# Substitutions in an antibody Fv modelled against an IS110 family transposase

A phenylalanine on the target's first strand, flanked by an aspartate, lies beneath loops from both antibody chains. The target is an IS110 family transposase from Corynebacterium, possibly a single domain of it. All structures and binding outcomes here come from computation, and none has been tested experimentally.

Target sequence: MAYDFVIGMDVGKYFHHACVLDPQGRQVLSKRINQHEGSLRKIFGKFLTSDAEVLVVVDQPNNIGRLTVTVAQAIGADVRYLPGL

Starting Fv: VH: QVQLQQSGPGLVKPSGTLSLTCAVSGASISDLRGLSWVRQSPGRGLEWIGGIGRRGNLLYSPSLKSRVTMSVDQPKNQFSLHLTSVTAADTAVYYCARAYLGSYYWGQGTLVTVSS VL: DIQLTQSPSSLSVSVGDRVTITCRASQAIDTFIAWYQQKPGKAPKLLLYADTMLESGVPSRFSGSGSGTDFTLTISSLQPEDFATYYCQHKDDRTFFGGGTKVEIK

This is the structural model for those sequences.
Amino acid sequence: MAYDFVIGMDVGKYFHHACVLDPQGRQVLSKRINQHEGSLRKIFGKFLTSDAEVLVVVDQPNNIGRLTVTVAQAIGADVRYLPGL
Amino acid sequence: QVQLQQSGPGLVKPSGTLSLTCAVSGASISDLRGLSWVRQSPGRGLEWIGGIGRRGNLLYSPSLKSRVTMSVDQPKNQFSLHLTSVTAADTAVYYCARAYLGSYYWGQGTLVTVSS
Amino acid sequence: DIQLTQSPSSLSVSVGDRVTITCRASQAIDTFIAWYQQKPGKAPKLLLYADTMLESGVPSRFSGSGSGTDFTLTISSLQPEDFATYYCQHKDDRTFFGGGTKVEIK
Repeated sequence: MAYDFVIGMDVGKYFHHACVLDPQGRQVLSKRINQHEGSLRKIFGKFLTSDAEVLVVVDQPNNIGRLTVTVAQAIGADVRYLPGL
Repeated sequence: QVQLQQSGPGLVKPSGTLSLTCAVSGASISDLRGLSWVRQSPGRGLEWIGGIGRRGNLLYSPSLKSRVTMSVDQPKNQFSLHLTSVTAADTAVYYCARAYLGSYYWGQGTLVTVSS
Repeated sequence: DIQLTQSPSSLSVSVGDRVTITCRASQAIDTFIAWYQQKPGKAPKLLLYADTMLESGVPSRFSGSGSGTDFTLTISSLQPEDFATYYCQHKDDRTFFGGGTKVEIK
């Protein structure tokens, strides 16, 4: 299963750090994202066009990371946990 | 490598139907992220006509929706455009384009002239 | 609908010049801007995708920048093969193109 974009999320209580890689592994974007559904939908939606497959990788999927996981799944991204991002 | 090859008549009479075909090689259309038709004229520049998304859904430009249809022939791996009731304003170069990462890779283009 | 306004519509420049082309959206772009080069009689050729990423085979003298409503294509040192028309493009469910910028020899 090949992904067009991989979004690595370093999740935090008040904000997150997002790093996005293209299919060649090049960094497309590195950005601080508020812990807010609208902000998460905006950043994930930028990469979840009708023509792209997106993987969101979180360092904490439960508790602090639950909003991030829930939003990513709701808009159609695959989600994986990667400890020690 | 995915390639797009366009075919169809370059001259259409007013009130007739413009019909073009885009043959896809190197991948099945069902594996692509989407296909579109785009036209280009001196008066209106580049104009998106419509397309098919990765889920097979058809979308048309609102300004052309009443006159345009698109279809996929899966056995032939071809994507077709039909634009009815044409006028001189429909004279343009027509491109088939495949979507990838919010961008397009383009076919060679077909000049279609609407003239008596 | 989103309108993309390119400026300038044309410019006269010399080989070696730094060229800057802007694309302004009528509302904030939530997806990507792409940039294309088109020479007479040819289909548009993808230069940049995902706002700033160079397509394979495109020289490093091309670069993209911007966010929100304002986006820029830059050619750091114009070469003879760069005389062409350049277009910006935004795609979500529908697709919108800028009006183009013609880069001509002075």

Numbering is sequential along each chain. Binder residues are labelled heavy or light. Each candidate is built from and compared with the current lead, initially the starting Fv.

## 1. Light Thr31Glu

Light Thr31, in CDR-L1, forms a backbone hydrogen bond with target Lys46. With glutamate here, the candidate is predicted to bind worse and is dropped. No reliable pose emerges, so the cause is unclear, but a nearby lysine is evidently no guarantee that an acid will fit.

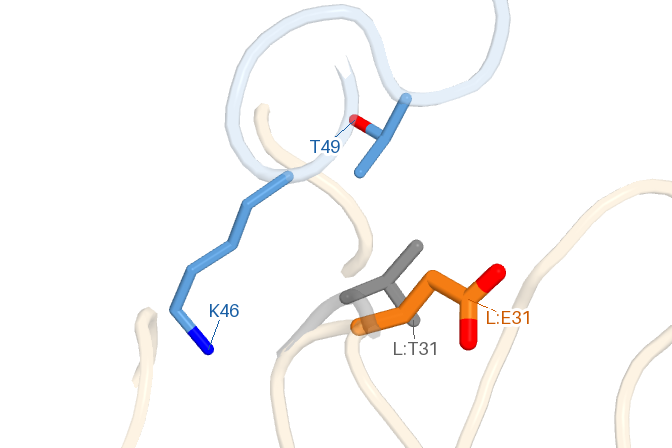
Light Thr31Glu near target Lys46 and Thr49, with the old side chain gray, the new one orange and target residues blue. The close-ups each come from a single predicted structure, whose polar contacts are dashed; the text counts only contacts that most of the models share.

## 2. Heavy Ala99Ser

Heavy Ala99, in CDR-H3, only grazes target Asp51. The modelled interface improves greatly, making this the current lead. Serine's own contact remains marginal, while heavy Arg33 gains a hydrogen bond to the target Ala2 backbone. A small hydroxyl may suit the acidic surroundings, although the contacts hardly explain so large a gain.

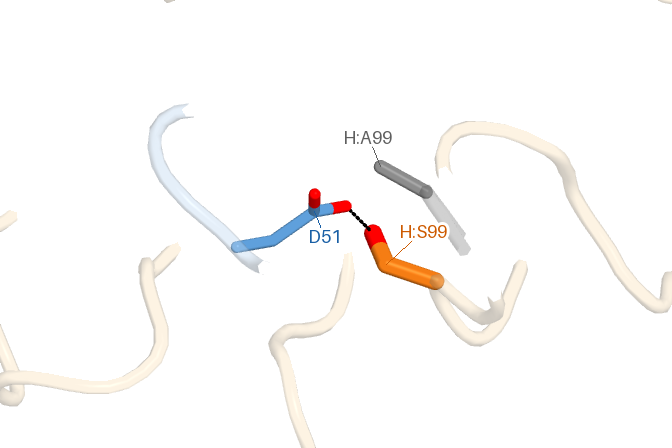
Heavy Ala99Ser beside target Asp51.

## 3. Heavy Arg33Trp + light Asp30Glu

Heavy Arg33, in CDR-H1, forms a salt bridge with target Asp4, bonds to the Ala2 backbone and lies against Asp51 and Glu53. Light Asp30, in CDR-L1, brushes target Lys46. The pair is predicted to bind far worse and is discarded. It yields no dependable pose. Tryptophan may fit this acidic patch poorly, but the two effects cannot be separated.

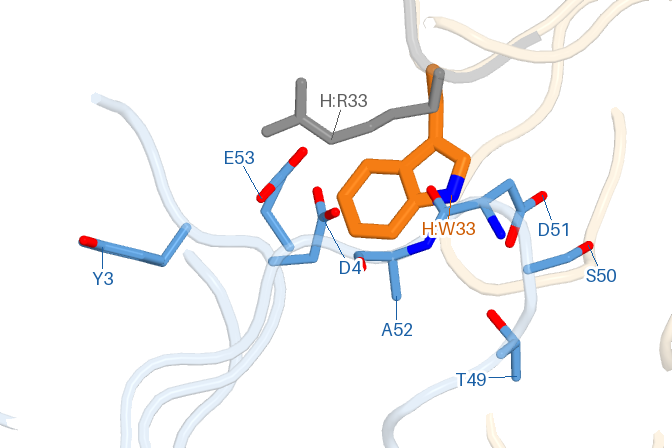
Heavy Arg33Trp, overlaid on the earlier design's pose, near target Asp4, Asp51 and Glu53.

## 4. Heavy Arg33His

The same arginine, with its links to target Ala2 and Asp4, is now replaced alone. The modelled interface deteriorates sharply, and arginine stays. The complex cannot be placed with confidence. In this background, the shorter, largely neutral histidine may be unable to stand in for the salt bridge.

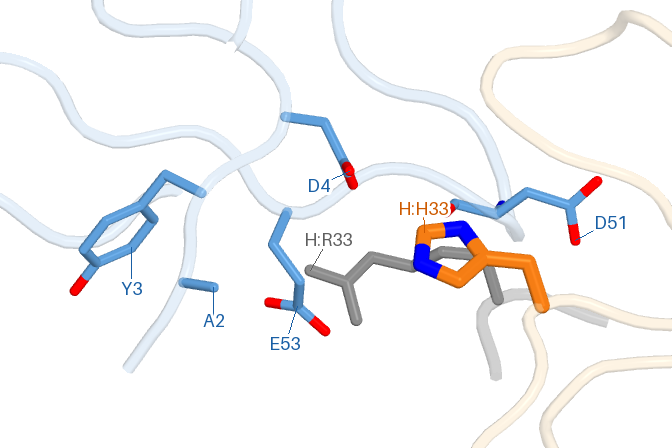
Heavy Arg33His near target Ala2, Asp4 and Glu53.

## 5. Heavy Ser99Leu + heavy Gly102Asp

In CDR-H3, heavy Ser99 skims target Asp51, while heavy Gly102 has no persistent contact. This candidate is predicted to bind far worse and is set aside. Leucine finds no steady partner, and aspartate rests against target Ser50. Heavy Arg33 loses its contacts with target Ala2 and Glu53, despite new hydrogen bonds from heavy Arg54 and Tyr100. Added bulk or charge may displace the loop.

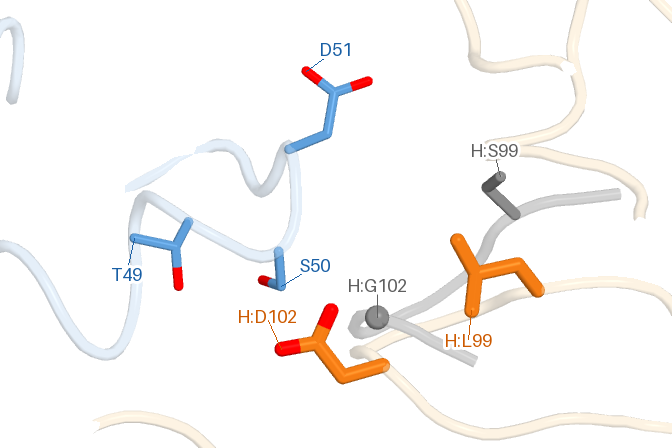
Heavy Ser99Leu and Gly102Asp near target Thr49, Ser50 and Asp51.

## 6. Light Asp51Asn

Light Asp51, in CDR-L2, forms a salt bridge with target Lys46. The modelled interface deteriorates, so aspartate is retained. Asparagine holds no lasting contact, and light Thr31 leaves target Thr49. Because the amide keeps the shape but removes the charge, the lost ion pair is the likely cause.

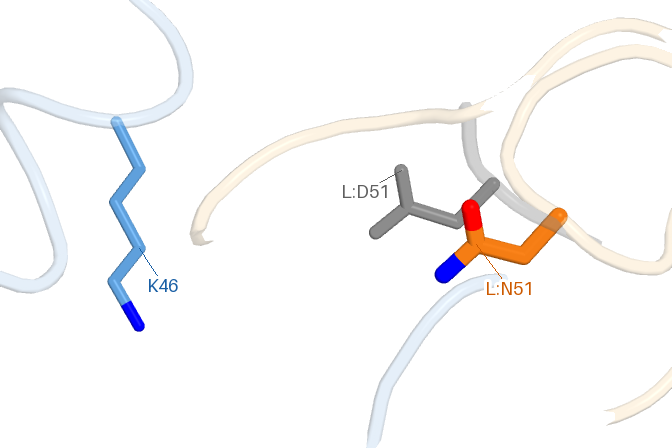
Light Asp51Asn beside target Lys46.

## 7. Light Ala50Glu

Light Ala50, in CDR-L2, makes glancing contact with target Val28. The glutamate variant is predicted to bind far worse and goes no further. Its pose is uncertain, but a long acid would plausibly be unwelcome between hydrophobic target Phe5 and Val28 and acidic Asp22.

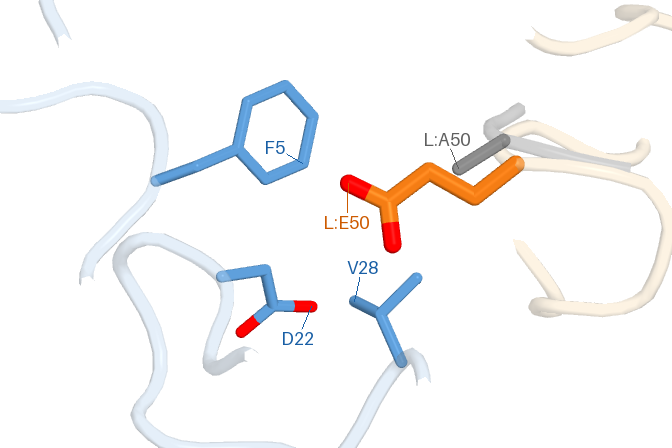
Light Ala50Glu, overlaid on the earlier design's pose, near target Phe5, Asp22 and Val28.

## 8. Heavy Leu101Arg + light Asp92Tyr

Heavy Leu101, in CDR-H3, lies against target Asp4, Phe5 and Pro23. Light Asp92, in CDR-L3, forms a backbone hydrogen bond with target Ser50. The candidate is predicted to bind better, and both substitutions enter the current lead.

Arginine keeps the Pro23 contact, makes a backbone hydrogen bond with Asp4 and bonds to target Gln24. Heavy Tyr100 also engages Pro23 and Gln24. The new light tyrosine covers target Leu48 and Thr49 and pairs its backbone with that of Ser50. Either the added polar bonds or the broader packing could explain the gain.

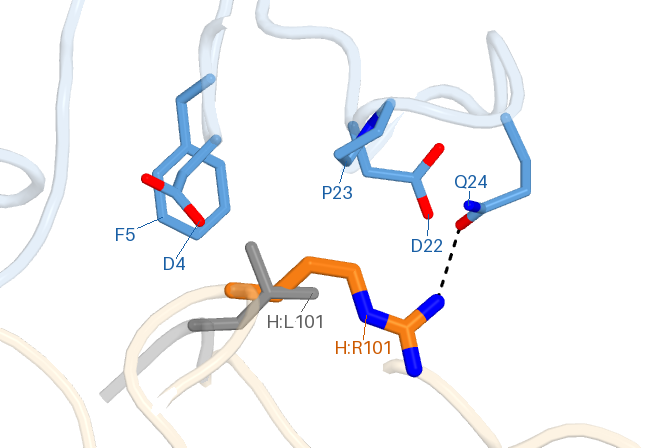
Heavy Leu101Arg near target Asp4, Phe5, Pro23 and Gln24.

## 9. Light Met53Val

Light Met53, in CDR-L2, stretches along target Arg26, Gln27 and Val28. With valine the modelled interface deteriorates, and methionine is kept. Only the Val28 contact survives here, suggesting that a short, branched side chain cannot span this surface.

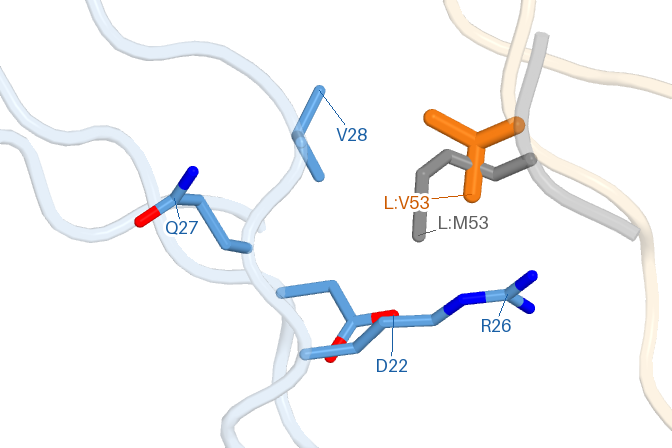
Light Met53Val near target Arg26, Gln27 and Val28.

## 10. Heavy Arg101Trp

Heavy Arg101 touches target Pro23 and hydrogen-bonds with Asp4 and Gln24. Tryptophan is predicted to bind far worse and is not adopted. The ring contacts target Asp4, Phe5, Asp22 and Pro23, but both hydrogen bonds disappear, as does the one between heavy Tyr100 and Gln24. Rigid bulk appears to disrupt this polar network.

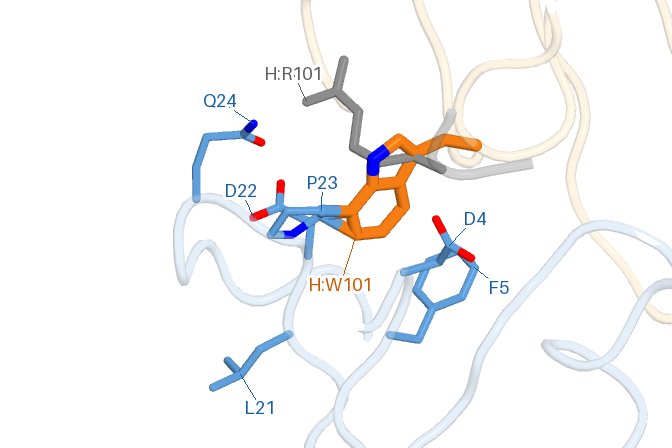
Heavy Arg101Trp near target Asp4, Phe5, Asp22, Pro23 and Gln24.

## 11. Heavy Arg55Lys

Heavy Arg55, in CDR-H2, forms a salt bridge with target Glu53. Predicted binding is essentially unchanged, and the current lead stands. Lysine makes no stable contact, which suggests that this particular bridge contributes little.

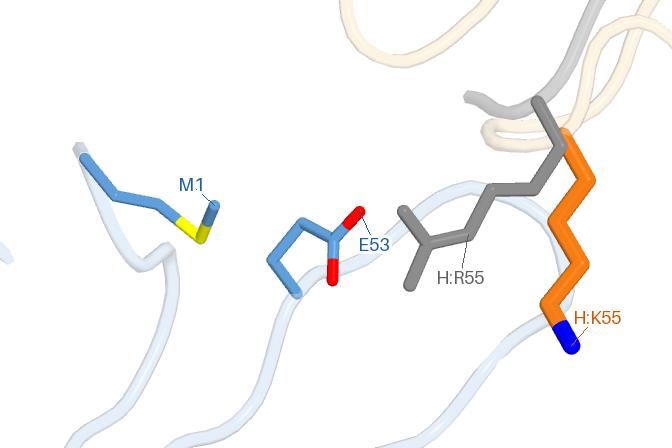
Heavy Arg55Lys near target Met1 and Glu53.

## 12. Heavy Arg101Leu + light Ala50Gly

Heavy Arg101 engages target Asp4, Pro23 and Gln24, while light Ala50 now sits against target Phe5. The modelled interface deteriorates severely, and neither substitution is kept. No credible pose results. Leucine was accommodated in earlier leads, which casts suspicion on the loss of alanine's methyl group, although neither change is tested alone.

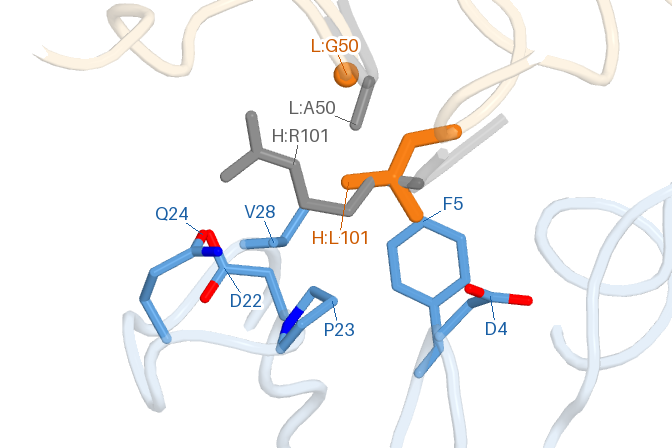
Heavy Arg101Leu and light Ala50Gly near target Asp4, Phe5, Pro23, Gln24 and Val28.

## 13. Light Met53Arg

The methionine lying along target Arg26, Gln27 and Val28 is exchanged for another long residue. This candidate is predicted to bind far worse and is dropped. Like valine, arginine reaches only Val28. Length therefore seems insufficient, and repulsion from target Arg26 may add to the penalty.

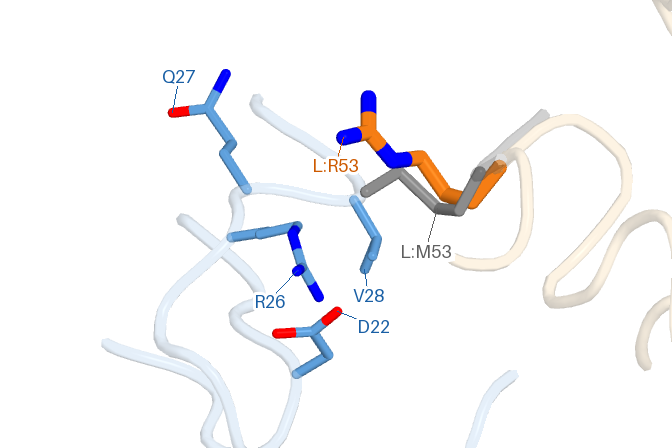
Light Met53Arg near target Arg26, Gln27 and Val28.

## 14. Light Phe32Trp + light Asp93Leu

Light Phe32, in CDR-L1, nestles against target Phe5 and Phe47. Light Asp93, in CDR-L3, is in faint contact with target Ser50. The modelled interface deteriorates, leaving the current lead in place. Tryptophan leaves both phenylalanines to lie against target Lys46 and bond to its backbone, while leucine makes a backbone hydrogen bond with Ser50. Lost aromatic packing is a plausible cause, though the second substitution may contribute.

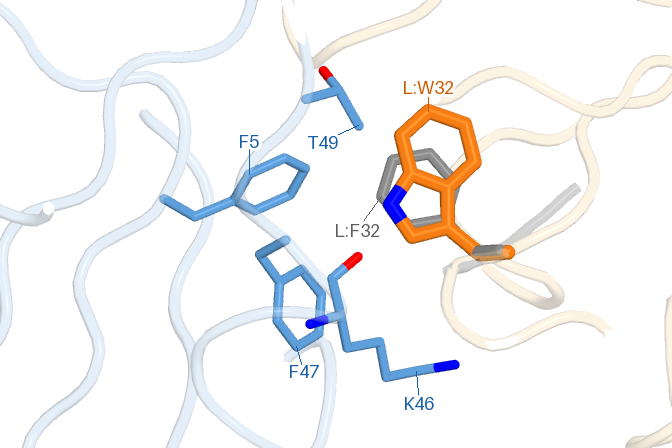
Light Phe32Trp near target Phe5, Lys46 and Phe47.

## 15. Heavy Gly102Phe

Heavy Gly102 now just reaches target Asp4 and Phe5. The phenylalanine variant is predicted to bind far worse, so glycine remains. The ring meets target Phe5, Phe47 and Thr49, but heavy Tyr100 loses Pro23 and Gln24, and heavy Arg101 loses its bond with Asp4. A side chain here probably shifts CDR-H3, consistent with candidate 5.

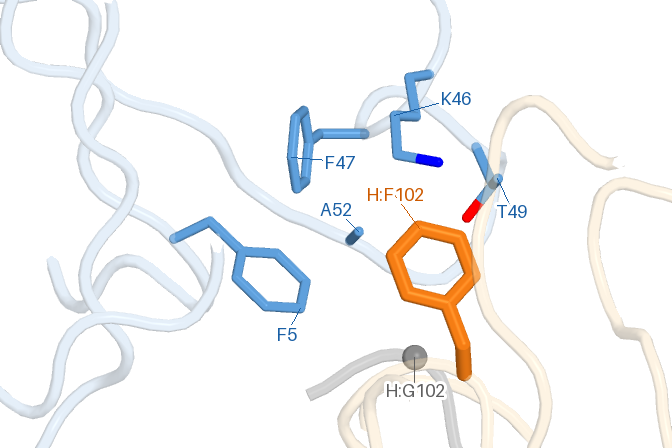
Heavy Gly102Phe near target Phe5, Phe47 and Thr49.

## 16. Heavy Arg33His

This substitution returns in a background containing heavy Arg101 and light Tyr92. Heavy Arg33 still bonds to the target Ala2 backbone, forms a salt bridge with Asp4 and touches Glu53. The modelled interface improves, and the candidate becomes the current lead.

Histidine preserves the Ala2 and Glu53 contacts and hydrogen-bonds to Asp4. Elsewhere, heavy Arg54, light Thr31 and light Lys91 gain contact with target Leu48, Thr49 and Asp51, respectively. The contrast with candidate 4 suggests that the intervening substitutions steady the pose enough for a compact hydrogen-bond donor to work.

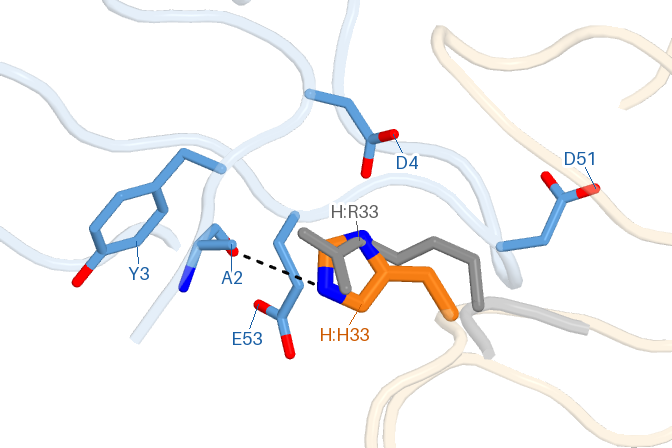
Heavy Arg33His near target Ala2, Asp4 and Glu53.

## 17. Light Tyr92Pro

Light Tyr92 rests against target Thr49 and makes backbone hydrogen bonds with Ser50. Proline leaves predicted binding about level and is not carried forward. It only skirts target Thr49 and Asp51, but light Asp93 picks up a bond to the Ser50 backbone. This neighbour may compensate, making the aromatic ring dispensable.

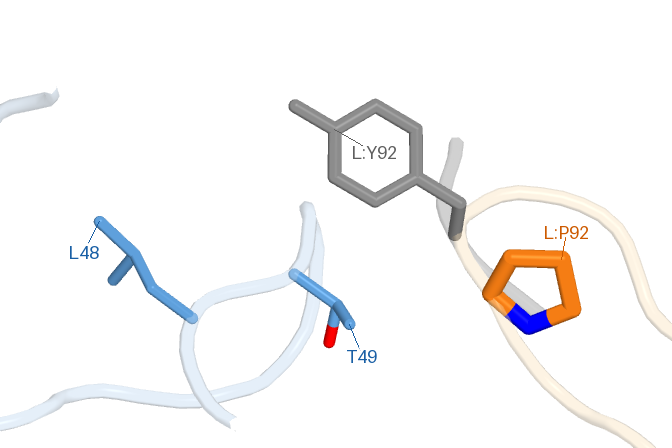
Light Tyr92Pro near target Leu48 and Thr49.

## 18. Light Asp51Asn

Light Asp51, still paired with target Lys46, is again replaced by its amide. The candidate is predicted to bind worse and is discarded. Asparagine has no steady partner, light Thr31 loses target Lys46 and Thr49, and light Phe32 leaves Phe5, with both light Asp30 and Phe32 gaining contact with Lys46. The salt bridge seems to help position neighbouring CDR-L1.

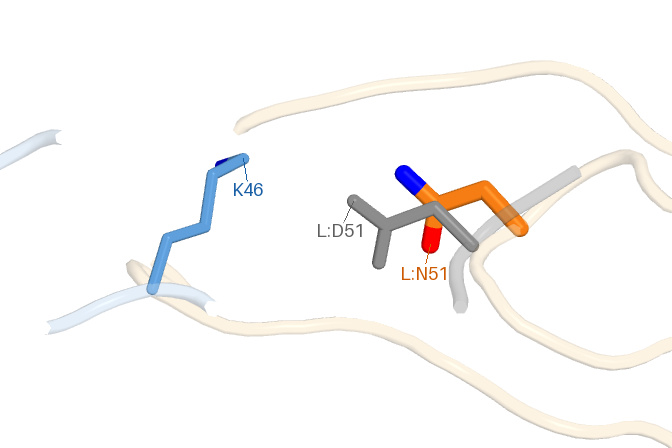
Light Asp51Asn beside target Lys46.

## The final design

Candidate 16 is the best overall, carrying heavy Arg33His + Ala99Ser + Leu101Arg and light Asp92Tyr. It is predicted to bind far better than the starting Fv, with a confidently modelled interface.

Final Fv: VH: QVQLQQSGPGLVKPSGTLSLTCAVSGASISDLHGLSWVRQSPGRGLEWIGGIGRRGNLLYSPSLKSRVTMSVDQPKNQFSLHLTSVTAADTAVYYCARSYRGSYYWGQGTLVTVSS VL: DIQLTQSPSSLSVSVGDRVTITCRASQAIDTFIAWYQQKPGKAPKLLLYADTMLESGVPSRFSGSGSGTDFTLTISSLQPEDFATYYCQHKYDRTFFGGGTKVEIK

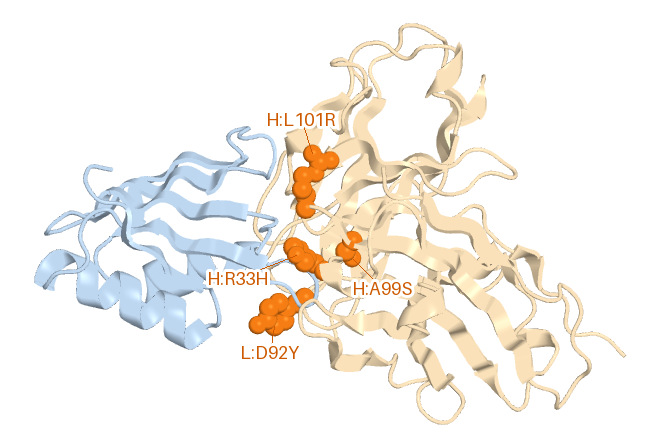
The final complex, with the target pale blue, the binder pale orange and side chains that differ from the start as orange spheres.

## What the predictions favor

On the heavy chain, the predictions favor hydrogen-bond donors facing the target's acidic residues. Heavy His33 meets target Ala2 and Asp4, although it is preferred to arginine only in the later background. Small, polar heavy Ser99 bonds to target Asp51 in the final model, while heavy Arg101 reaches Gln24 and forms a salt bridge with Asp22. Heavy Arg54 runs along target Leu48 to Glu53, but is never varied.

On the light chain, they favor an acid at position 51 opposite target Lys46, phenylalanine at 32 against Phe5 and Phe47, alanine at 50 beside Phe5, and flexible, uncharged methionine at 53 along Arg26 to Val28. Heavy 55 and light 92 appear more tolerant.

The changes to avoid are a side chain at heavy 102, tryptophan at heavy 101, glutamate at light 31 or 50, valine or arginine at light 53, and loss of the charge at light 51. At this site, extra packing tends not to repay the polar bonds it displaces.